# Side-chain variants of a minibinder against a Saccharibacillus thioredoxin

The starting design was a 66-residue minibinder that laid two helices and a long connecting loop against its target, thiol reductase thioredoxin from Saccharibacillus. All structures and all effects on binding were computed rather than measured.

Target sequence: MRETTEKELGGWIEAGERQIIVFGHTPFCGTCKAARRMLEVVEQMRSDIDIYALDLNFAPAFIERYRIGSTPSLSVFEPGNREPRTVYAMRSVPRLLDFIEDSAG

Starting design: SKEEKARILFKLQDEFLEAYKRGEFAANPPDPNNPYGFPPPSPRPKPYTLEDLKRQMRDNVEYLKR

Computed backbone of the complex, before any changes:
């Protein structure tokens, strides 16, 4: 899972050329560690899914713009759509797969 | 394949059980760079519990039936 910045993400979201999946996390967060392990398995099961990790301590504009209310978070931006679908319950790999694949939000 | 998906998910379950036993998912101390959580002030992230592990295992079994 690649680490990224809100500046990089902003450029990719504005371009709108591909799906962008963002894992919002903070240091010293046990549930973030659980979520990271699950999302790494998501990437292992689906080579066409790329997830970018964002340290929310250094992403105040992202938090405000997209109304990120908790950590961990998973936000999915579809091509051409600047408003993400966001979930905070990192329950299981199958539920995360269903969320990523759900076009209706 | 279904066999490969099952192998991956069962390996994940074993790894989660071991991480749970060693306290990896326990509540952490406040972040020194964000002592109040994020965004301000937020409840601390919930610890990963045995019920969460059981729920994950149930979801994995249901997924493999699809």
């Amino acid at each position: 899972m690649r680490e990224t910045t809100e500046k990089e993400l902003g450029g990719w979201i504005e371009a709108g050329e591909r799906q962008i999946i963002v894992f919002g996390h903070t240091p010293f967060c046990g549930t973030c560690k659980a979520a990271r392990r699950m999302l790494e398995v998501v990437e292992q099961m689906r080579s066409d899914i790329d997830i970018y990790a964002l340290d929310l301590n250094f992403a105040p504009a992202f938090i405000e713009r997209y109304r990120i209310g908790s950590t961990p978070s998973l936000s999915v931006f579809e091509p051409g759509n600047r408003e993400p679908r966001t979930v905070y319950a990192m329950r299981s790999v199958p539920r995360l797969l269903d969320f990523i694949e759900d076009s209706a939000g | 394949s279904k066999e490969e998906k099952a192998r991956i998910l069962f390996k994940l379950q074993d790894e989660f059980l071991e991480a749970y036993k060693r306290g990896e998912f326990a509540a952490n101390p406040p972040d020194p760079n964000n002592p109040y959580g994020f965004p301000p002030p937020s409840p601390r992230p919930k610890p990963y519990t045995l019920e969460d592990l059981k729920r994950q295992m149930r979801d994995n079994v249901e997924y493999l039936k699809r």

On the binder's first helix, Ile8, Leu9, Leu12 and Phe16 covered a largely nonpolar target surface that included Ala34, Met38, Val41, Met45 and Val93. The loop passed over target Phe28 and Cys29 and reached Leu56 and Ile63. The second helix lay along the target between Arg91 and Asp98.

Each edit was made in the binder and compared with the running best, initially the starting design. Only improvements were carried forward.

## 1. Tyr63Ile

Isoleucine replaced Tyr63, which rested against target Met45, Pro94 and Leu97 from the second helix. Against the running best, predicted binding was weaker. The variant could not be placed reliably on the target; a shorter, branched side chain probably could not span the patch that the ring had covered.

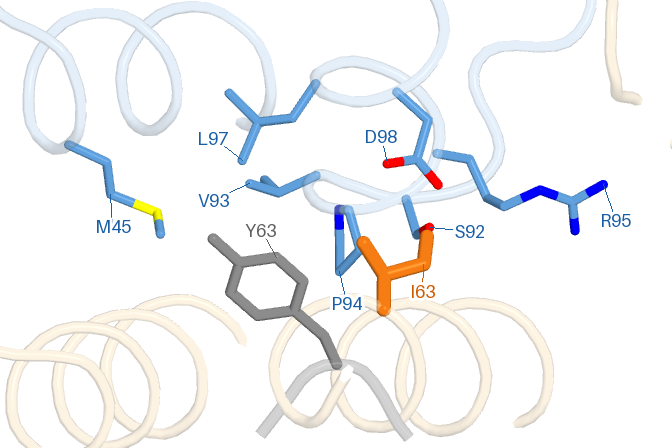
Tyr63Ile laid onto the earlier design's pose, with the old side chain gray, the new one orange and target residues, including Met45, Pro94 and Leu97, blue. These views use one predicted model apiece and draw its polar contacts as dashes; the text goes by what most predictions agree on, which may be fewer bonds.

## 2. Phe38Tyr

This edit added a hydroxyl to loop residue Phe38, which lay against target Leu56 and Ile63. Here predicted binding held steady. The tyrosine only grazed target Asn57, while binder Pro43 met target Ser70 and binder Asp59 gained a salt bridge to target Arg95. These gains may have offset the lost packing.

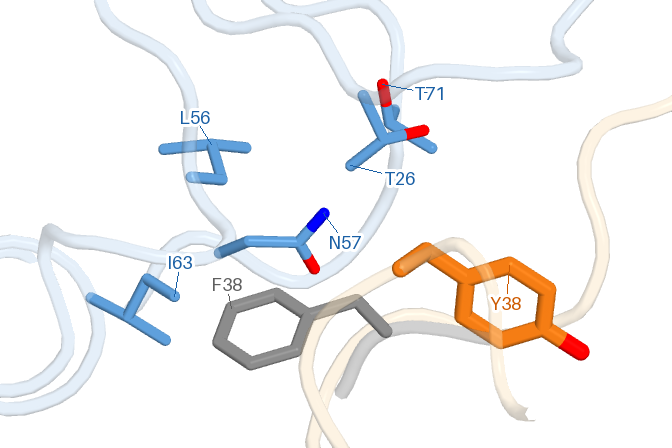
Phe38Tyr with target Leu56, Asn57 and Ile63.

## 3. Phe25Tyr

Phe25, a loop residue touching target Lys33, Ala34 and Arg37, became tyrosine. Relative to the running best, this did not appreciably alter the modelled association. The ring stayed on target Lys33 and Ala34 but left Arg37, whose salt bridge passed from binder Glu24 to Glu15. The site apparently accommodated either aromatic residue.

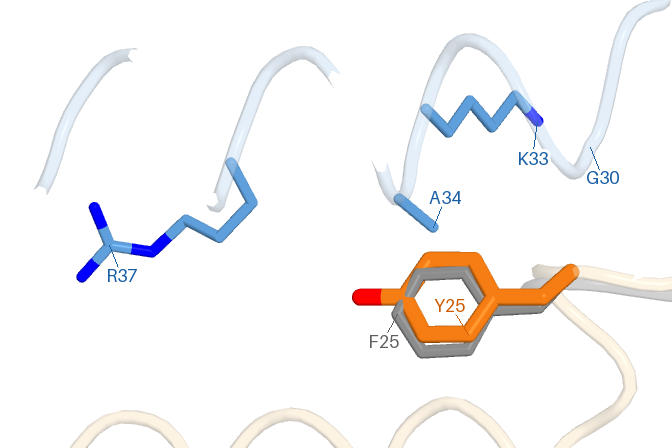
Phe25Tyr with target Lys33, Ala34 and Arg37.

## 4. Arg55Glu

The charge was reversed at Arg55, a second-helix residue that pressed against the likewise positive target Arg91. In this variant, predicted recognition of the target was better, and it became the running best.

Glu55 kept the contact with target Arg91 and added a salt bridge, so turning repulsion into attraction was the likely cause. The pose also shifted, bringing binder Leu12 onto target Met38 and separating binder Arg22 from target Arg37, which may have contributed.

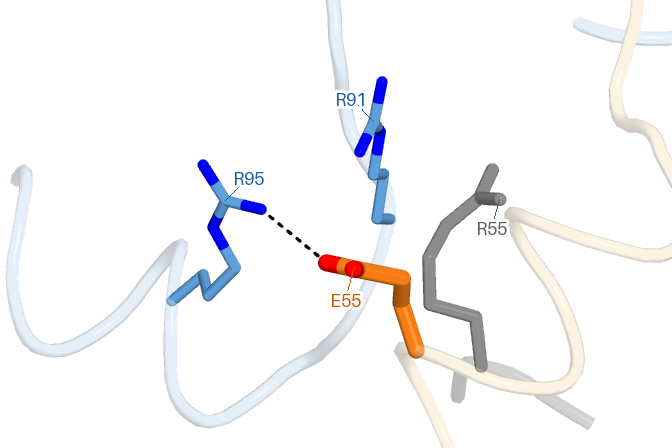
Arg55Glu with target Arg91 and Arg95.

## 5. Asp59Ile

Isoleucine replaced Asp59 of the second helix, which hydrogen-bonded to target Ser92 and also touched Pro94 and Arg95. The resulting interface was predicted to be less stable. Ile59 kept the same neighbours but could not form the hydrogen bond. That loss, along with the removal of a negative charge near target arginines, probably explained the decline.

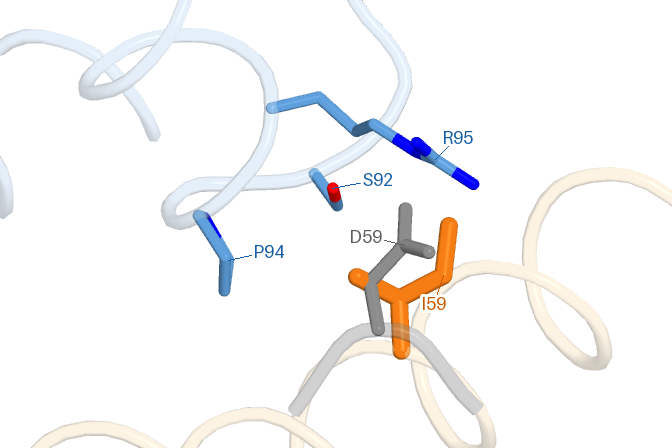
Asp59Ile with target Ser92, Pro94 and Arg95.

## 6. Leu9Val

Leu9, which reached from the first helix to target Met45 and Val93, was shortened to valine. Computed binding was weaker than for the running best. Val9 made no consistent contact with the target, and binder Lys5 also left target Met45. Nonpolar character alone seemed insufficient without the reach of leucine.

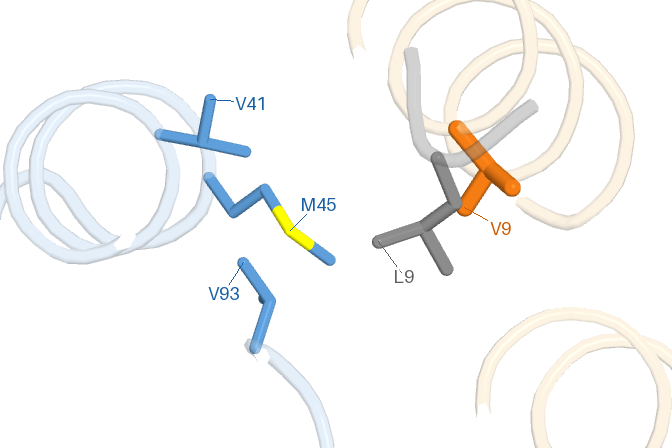
Leu9Val with target Val41, Met45 and Val93.

## 7. Gln56Ser

Serine replaced Gln56, a second-helix residue adjoining target Ser92. Here the edit left predicted binding about level. Ser56 still touched target Ser92, and binder Asp59 gained a salt bridge to target Arg91. The full length of glutamine appeared unnecessary.

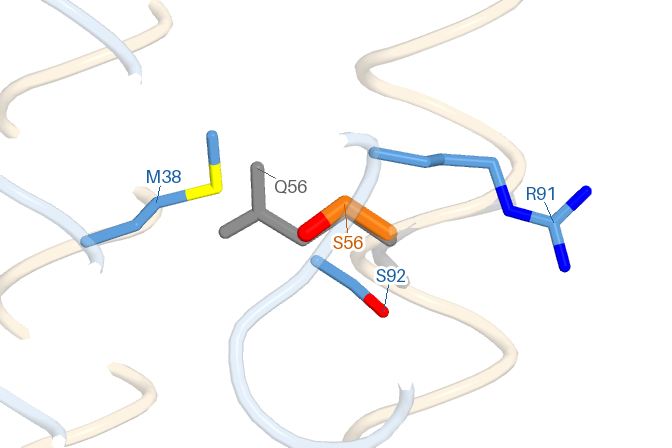
Gln56Ser with target Met38, Arg91 and Ser92.

## 8. Phe16Arg

Phe16, which covered target Ala34 and Met38 from the first helix, became arginine. Relative to the running best, the edit greatly weakened the predicted association. No dependable binding arrangement emerged. A charged group was probably costly to bury on this nonpolar patch, particularly with the positive target Arg37 and Arg91 nearby.

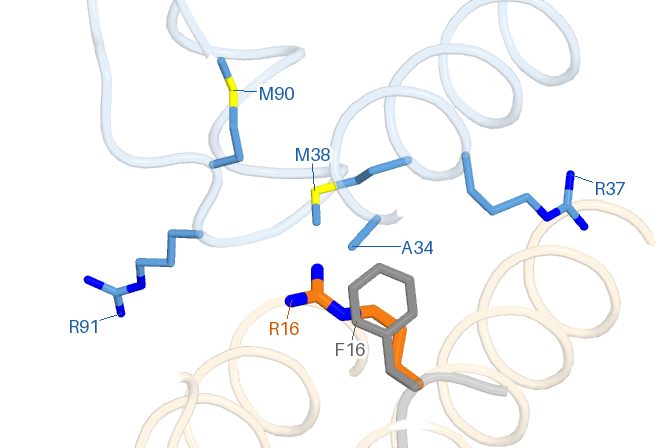
Phe16Arg with target Ala34, Arg37, Met38 and Arg91.

## 9. Leu9Asn

Asparagine took the place of Leu9, which contacted target Met45 and Val93. In this variant, modelled recognition of the target was far poorer. The binder's placement was too uncertain to assign contacts. Asparagine resembles leucine in shape, but its amide would likely have lacked hydrogen-bond partners among these nonpolar side chains, and it is less suited to a helix.

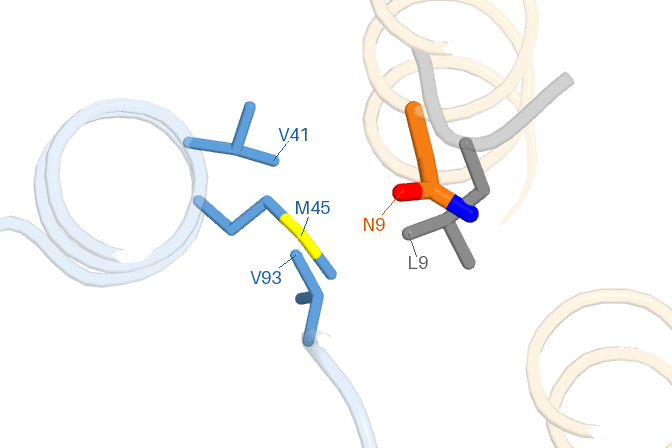
Leu9Asn with target Val41, Met45 and Val93.

## 10. Ile8Thr

Ile8, lying against target Val41, Gln44 and Met45 on the first helix, became the smaller, more polar threonine. The modelled interface was plausibly as stable as before. Thr8 retained only the contact with target Val41, suggesting that packing here mattered less than at neighbouring binder Leu9.

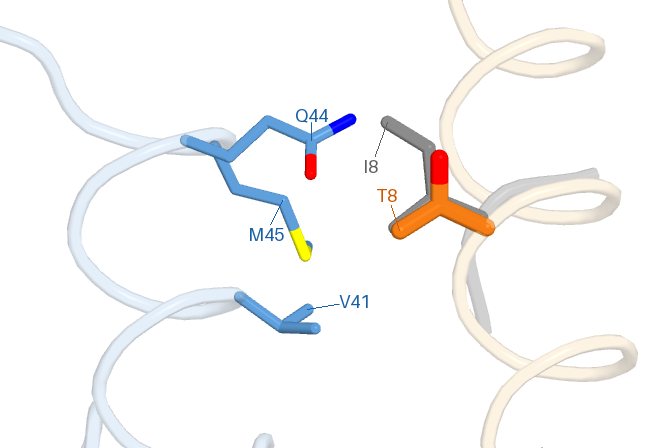
Ile8Thr with target Val41, Gln44 and Met45.

## 11. Gln56Asp

Gln56, beside target Ser92, was exchanged for the negatively charged aspartate. Compared with the running best, predicted binding was weaker. Asp56 touched target Arg91 and Ser92 without forming a salt bridge. Hydrogen bonds from binder Tyr48 to the target Arg91 backbone, and from the binder Arg44 backbone to target Ser70, disappeared. Since serine had been tolerated, the charge or shape of aspartate was a likelier cause than its shortness.

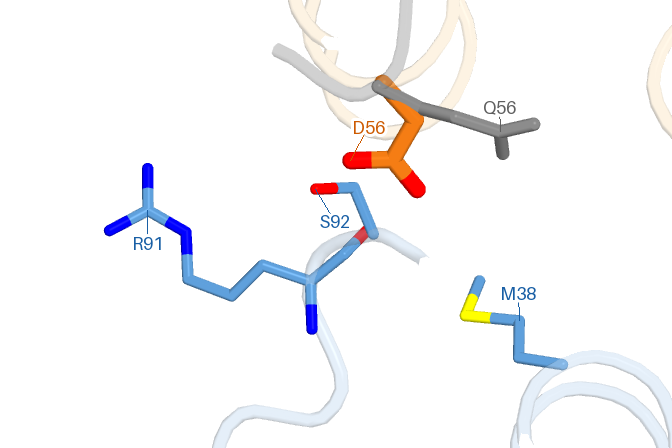
Gln56Asp with target Met38, Arg91 and Ser92.

## 12. Pro45Gly

Glycine replaced Pro45, a loop residue resting on target Cys29. Here computed binding stayed much the same. Gly45 only brushed target Cys29 and Thr71, but binder Asn28 gained packing and a hydrogen bond at target Phe28, and binder Phe38 met target Leu56. Other parts of the loop may thus have compensated.

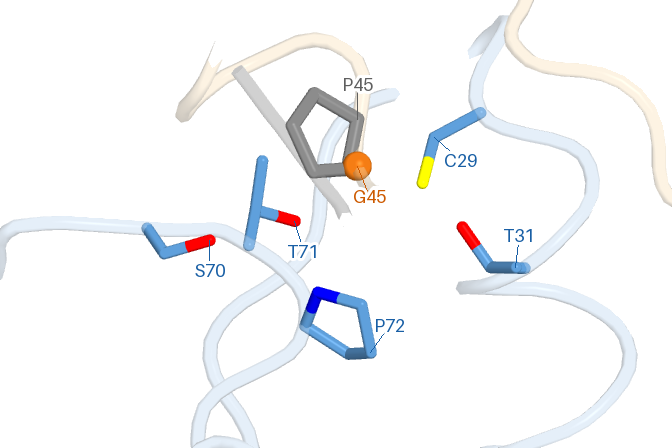
Pro45Gly with target Cys29, Thr31 and Thr71.

## 13. Lys46Asn

Loop residue Lys46, in only marginal contact with target Thr31, Ser70 and Thr71, became asparagine. Relative to the running best, the predicted association was essentially unaltered. Asn46 hydrogen-bonded through its backbone to target Thr31 and Thr71, and through its side chain to the target Tyr88 backbone. The contacts did not explain why these bonds brought no gain.

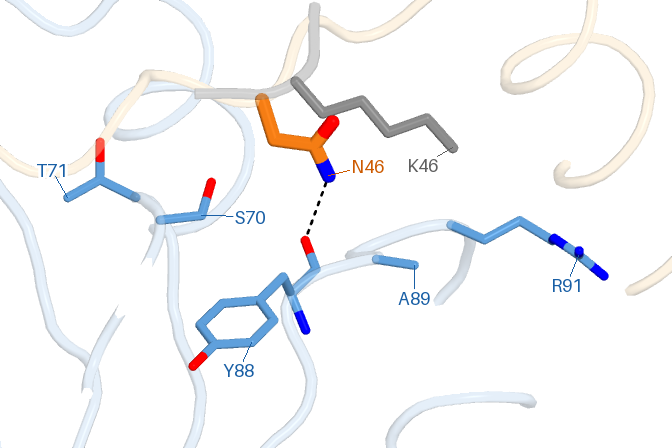
Lys46Asn with target Ser70, Thr71 and Tyr88.

## 14. Pro43Ser

Serine replaced Pro43, which sat in the loop against target Gly69 and Ser70. Computed recognition of the target was better in this variant, which became the running best and retained Arg55Glu.

The Ser43 backbone hydrogen-bonded to target Ser70, replacing the bond from binder Arg44, while binder Phe38 gained contacts with target Leu56, Ile68 and Gly69. Removing proline's constraint may have let the loop seat its aromatic ring more fully.

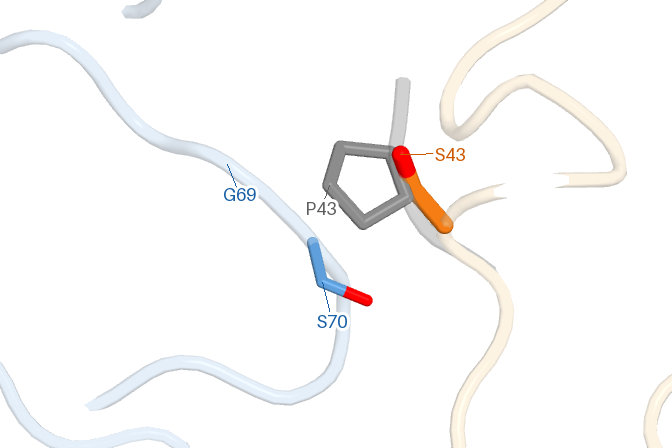
Pro43Ser with target Gly69 and Ser70.

## 15. Phe38Pro

Proline replaced Phe38, which by now touched target Leu56, Ile63, Ile68, Gly69 and Ser70 and hydrogen-bonded through its backbone to target Asn57. The interface after this edit was expected to be less stable. Pro38 held no lasting target contact, and binder Ser43 lost its bond to target Ser70. Unlike tyrosine, proline both removed the aromatic ring and restricted the backbone, and either could have unsettled the loop.

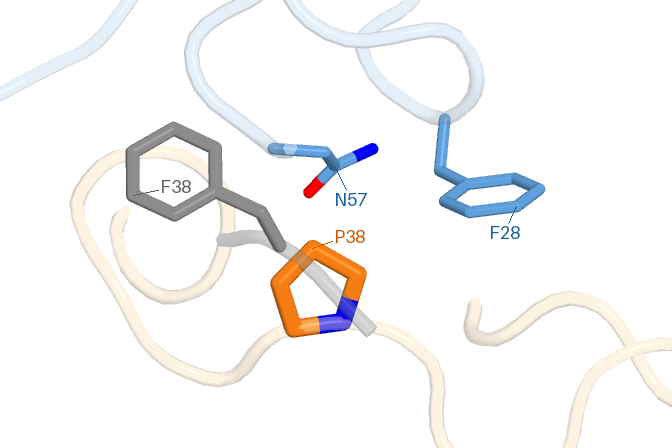
Phe38Pro near target Phe28 and Asn57, with the old binder laid onto the new pose.

## 16. Phe16Met

Phe16, now in contact with target Ala34, Arg37 and Met38, became methionine. Here the edit raised predicted binding, and it joined Arg55Glu and Pro43Ser in the running best.

Met16 touched the same residues, while binder Glu24 met target Lys33 and took over the salt bridge to target Arg37 from binder Glu15. The contacts alone did not explain the gain. A flexible side chain may have fitted the patch better than a rigid ring, provided that, unlike arginine, it was nonpolar.

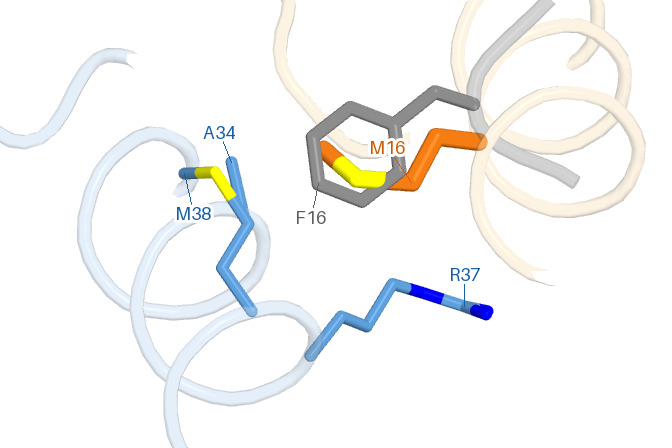
Phe16Met with target Ala34, Arg37 and Met38.

## 17. Ala19Gly

This edit removed the methyl group of Ala19, a first-helix residue just within reach of target Arg37. Against the running best, modelled binding was weaker. Gly19 had no persistent target contact, and binder Met16 left target Arg37. Binder Ala27 and Asn28 also lost hydrogen bonds to the target backbone at Gly30 and Thr31. Glycine may have loosened the helix and the loop that followed it.

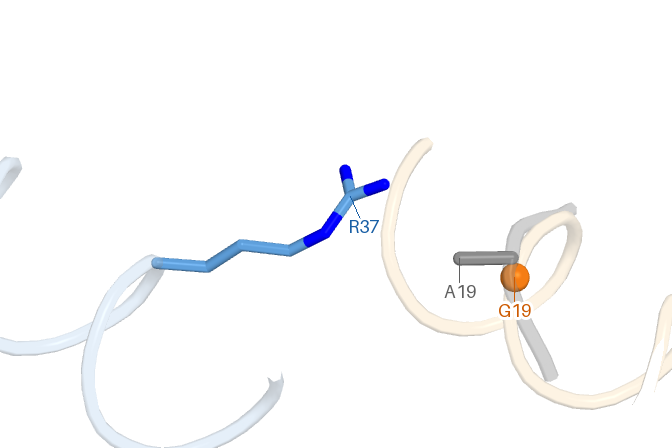
Ala19Gly with target Arg37.

## The final design and the target's preferences

The best design overall was variant 16, carrying Phe16Met, Pro43Ser and Arg55Glu. It was predicted to bind far better than the starting design, and its interface was modelled with confidence.

Final design: SKEEKARILFKLQDEMLEAYKRGEFAANPPDPNNPYGFPPPSSRPKPYTLEDLKEQMRDNVEYLKR

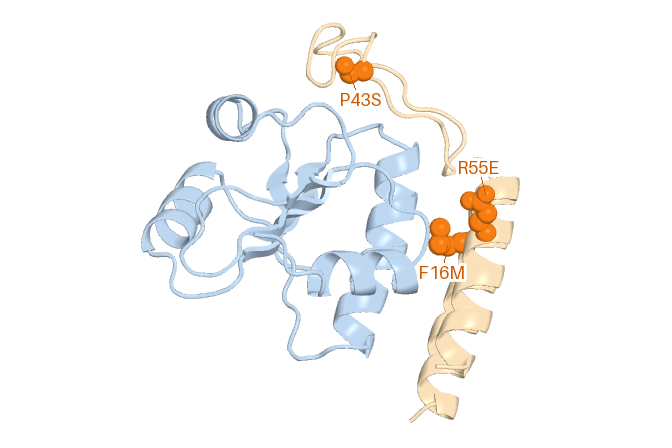
The whole final complex, with the target pale blue, the binder pale orange and the side chains changed by Phe16Met, Pro43Ser and Arg55Glu as orange spheres.

The predictions favoured hydrophobic side chains long enough to cover the target's helical surface: binder Leu9 on target Met45 and Val93, binder Met16 on target Ala34 and Met38, and binder Tyr63 on target Met45, Pro94 and Leu97. The largest predicted losses came from a polar residue at position 9 and a positive one at 16. Shorter, branched residues at 9 and 63 also fared worse, as did glycine at helical position 19.

Near target Arg91, Ser92 and Arg95, the predictions favoured acidic residues placed to make salt bridges or hydrogen bonds, namely binder Glu55 and Asp59. Negative charge did not help everywhere, since position 56 did better with neutral glutamine or serine.

In the binder's loop, the favoured combination was serine at 43, beside target Ser70, and an aromatic ring rather than proline at 38. Binder positions 8, 25, 45 and 46 each tolerated the one substitution tried, with no predicted benefit.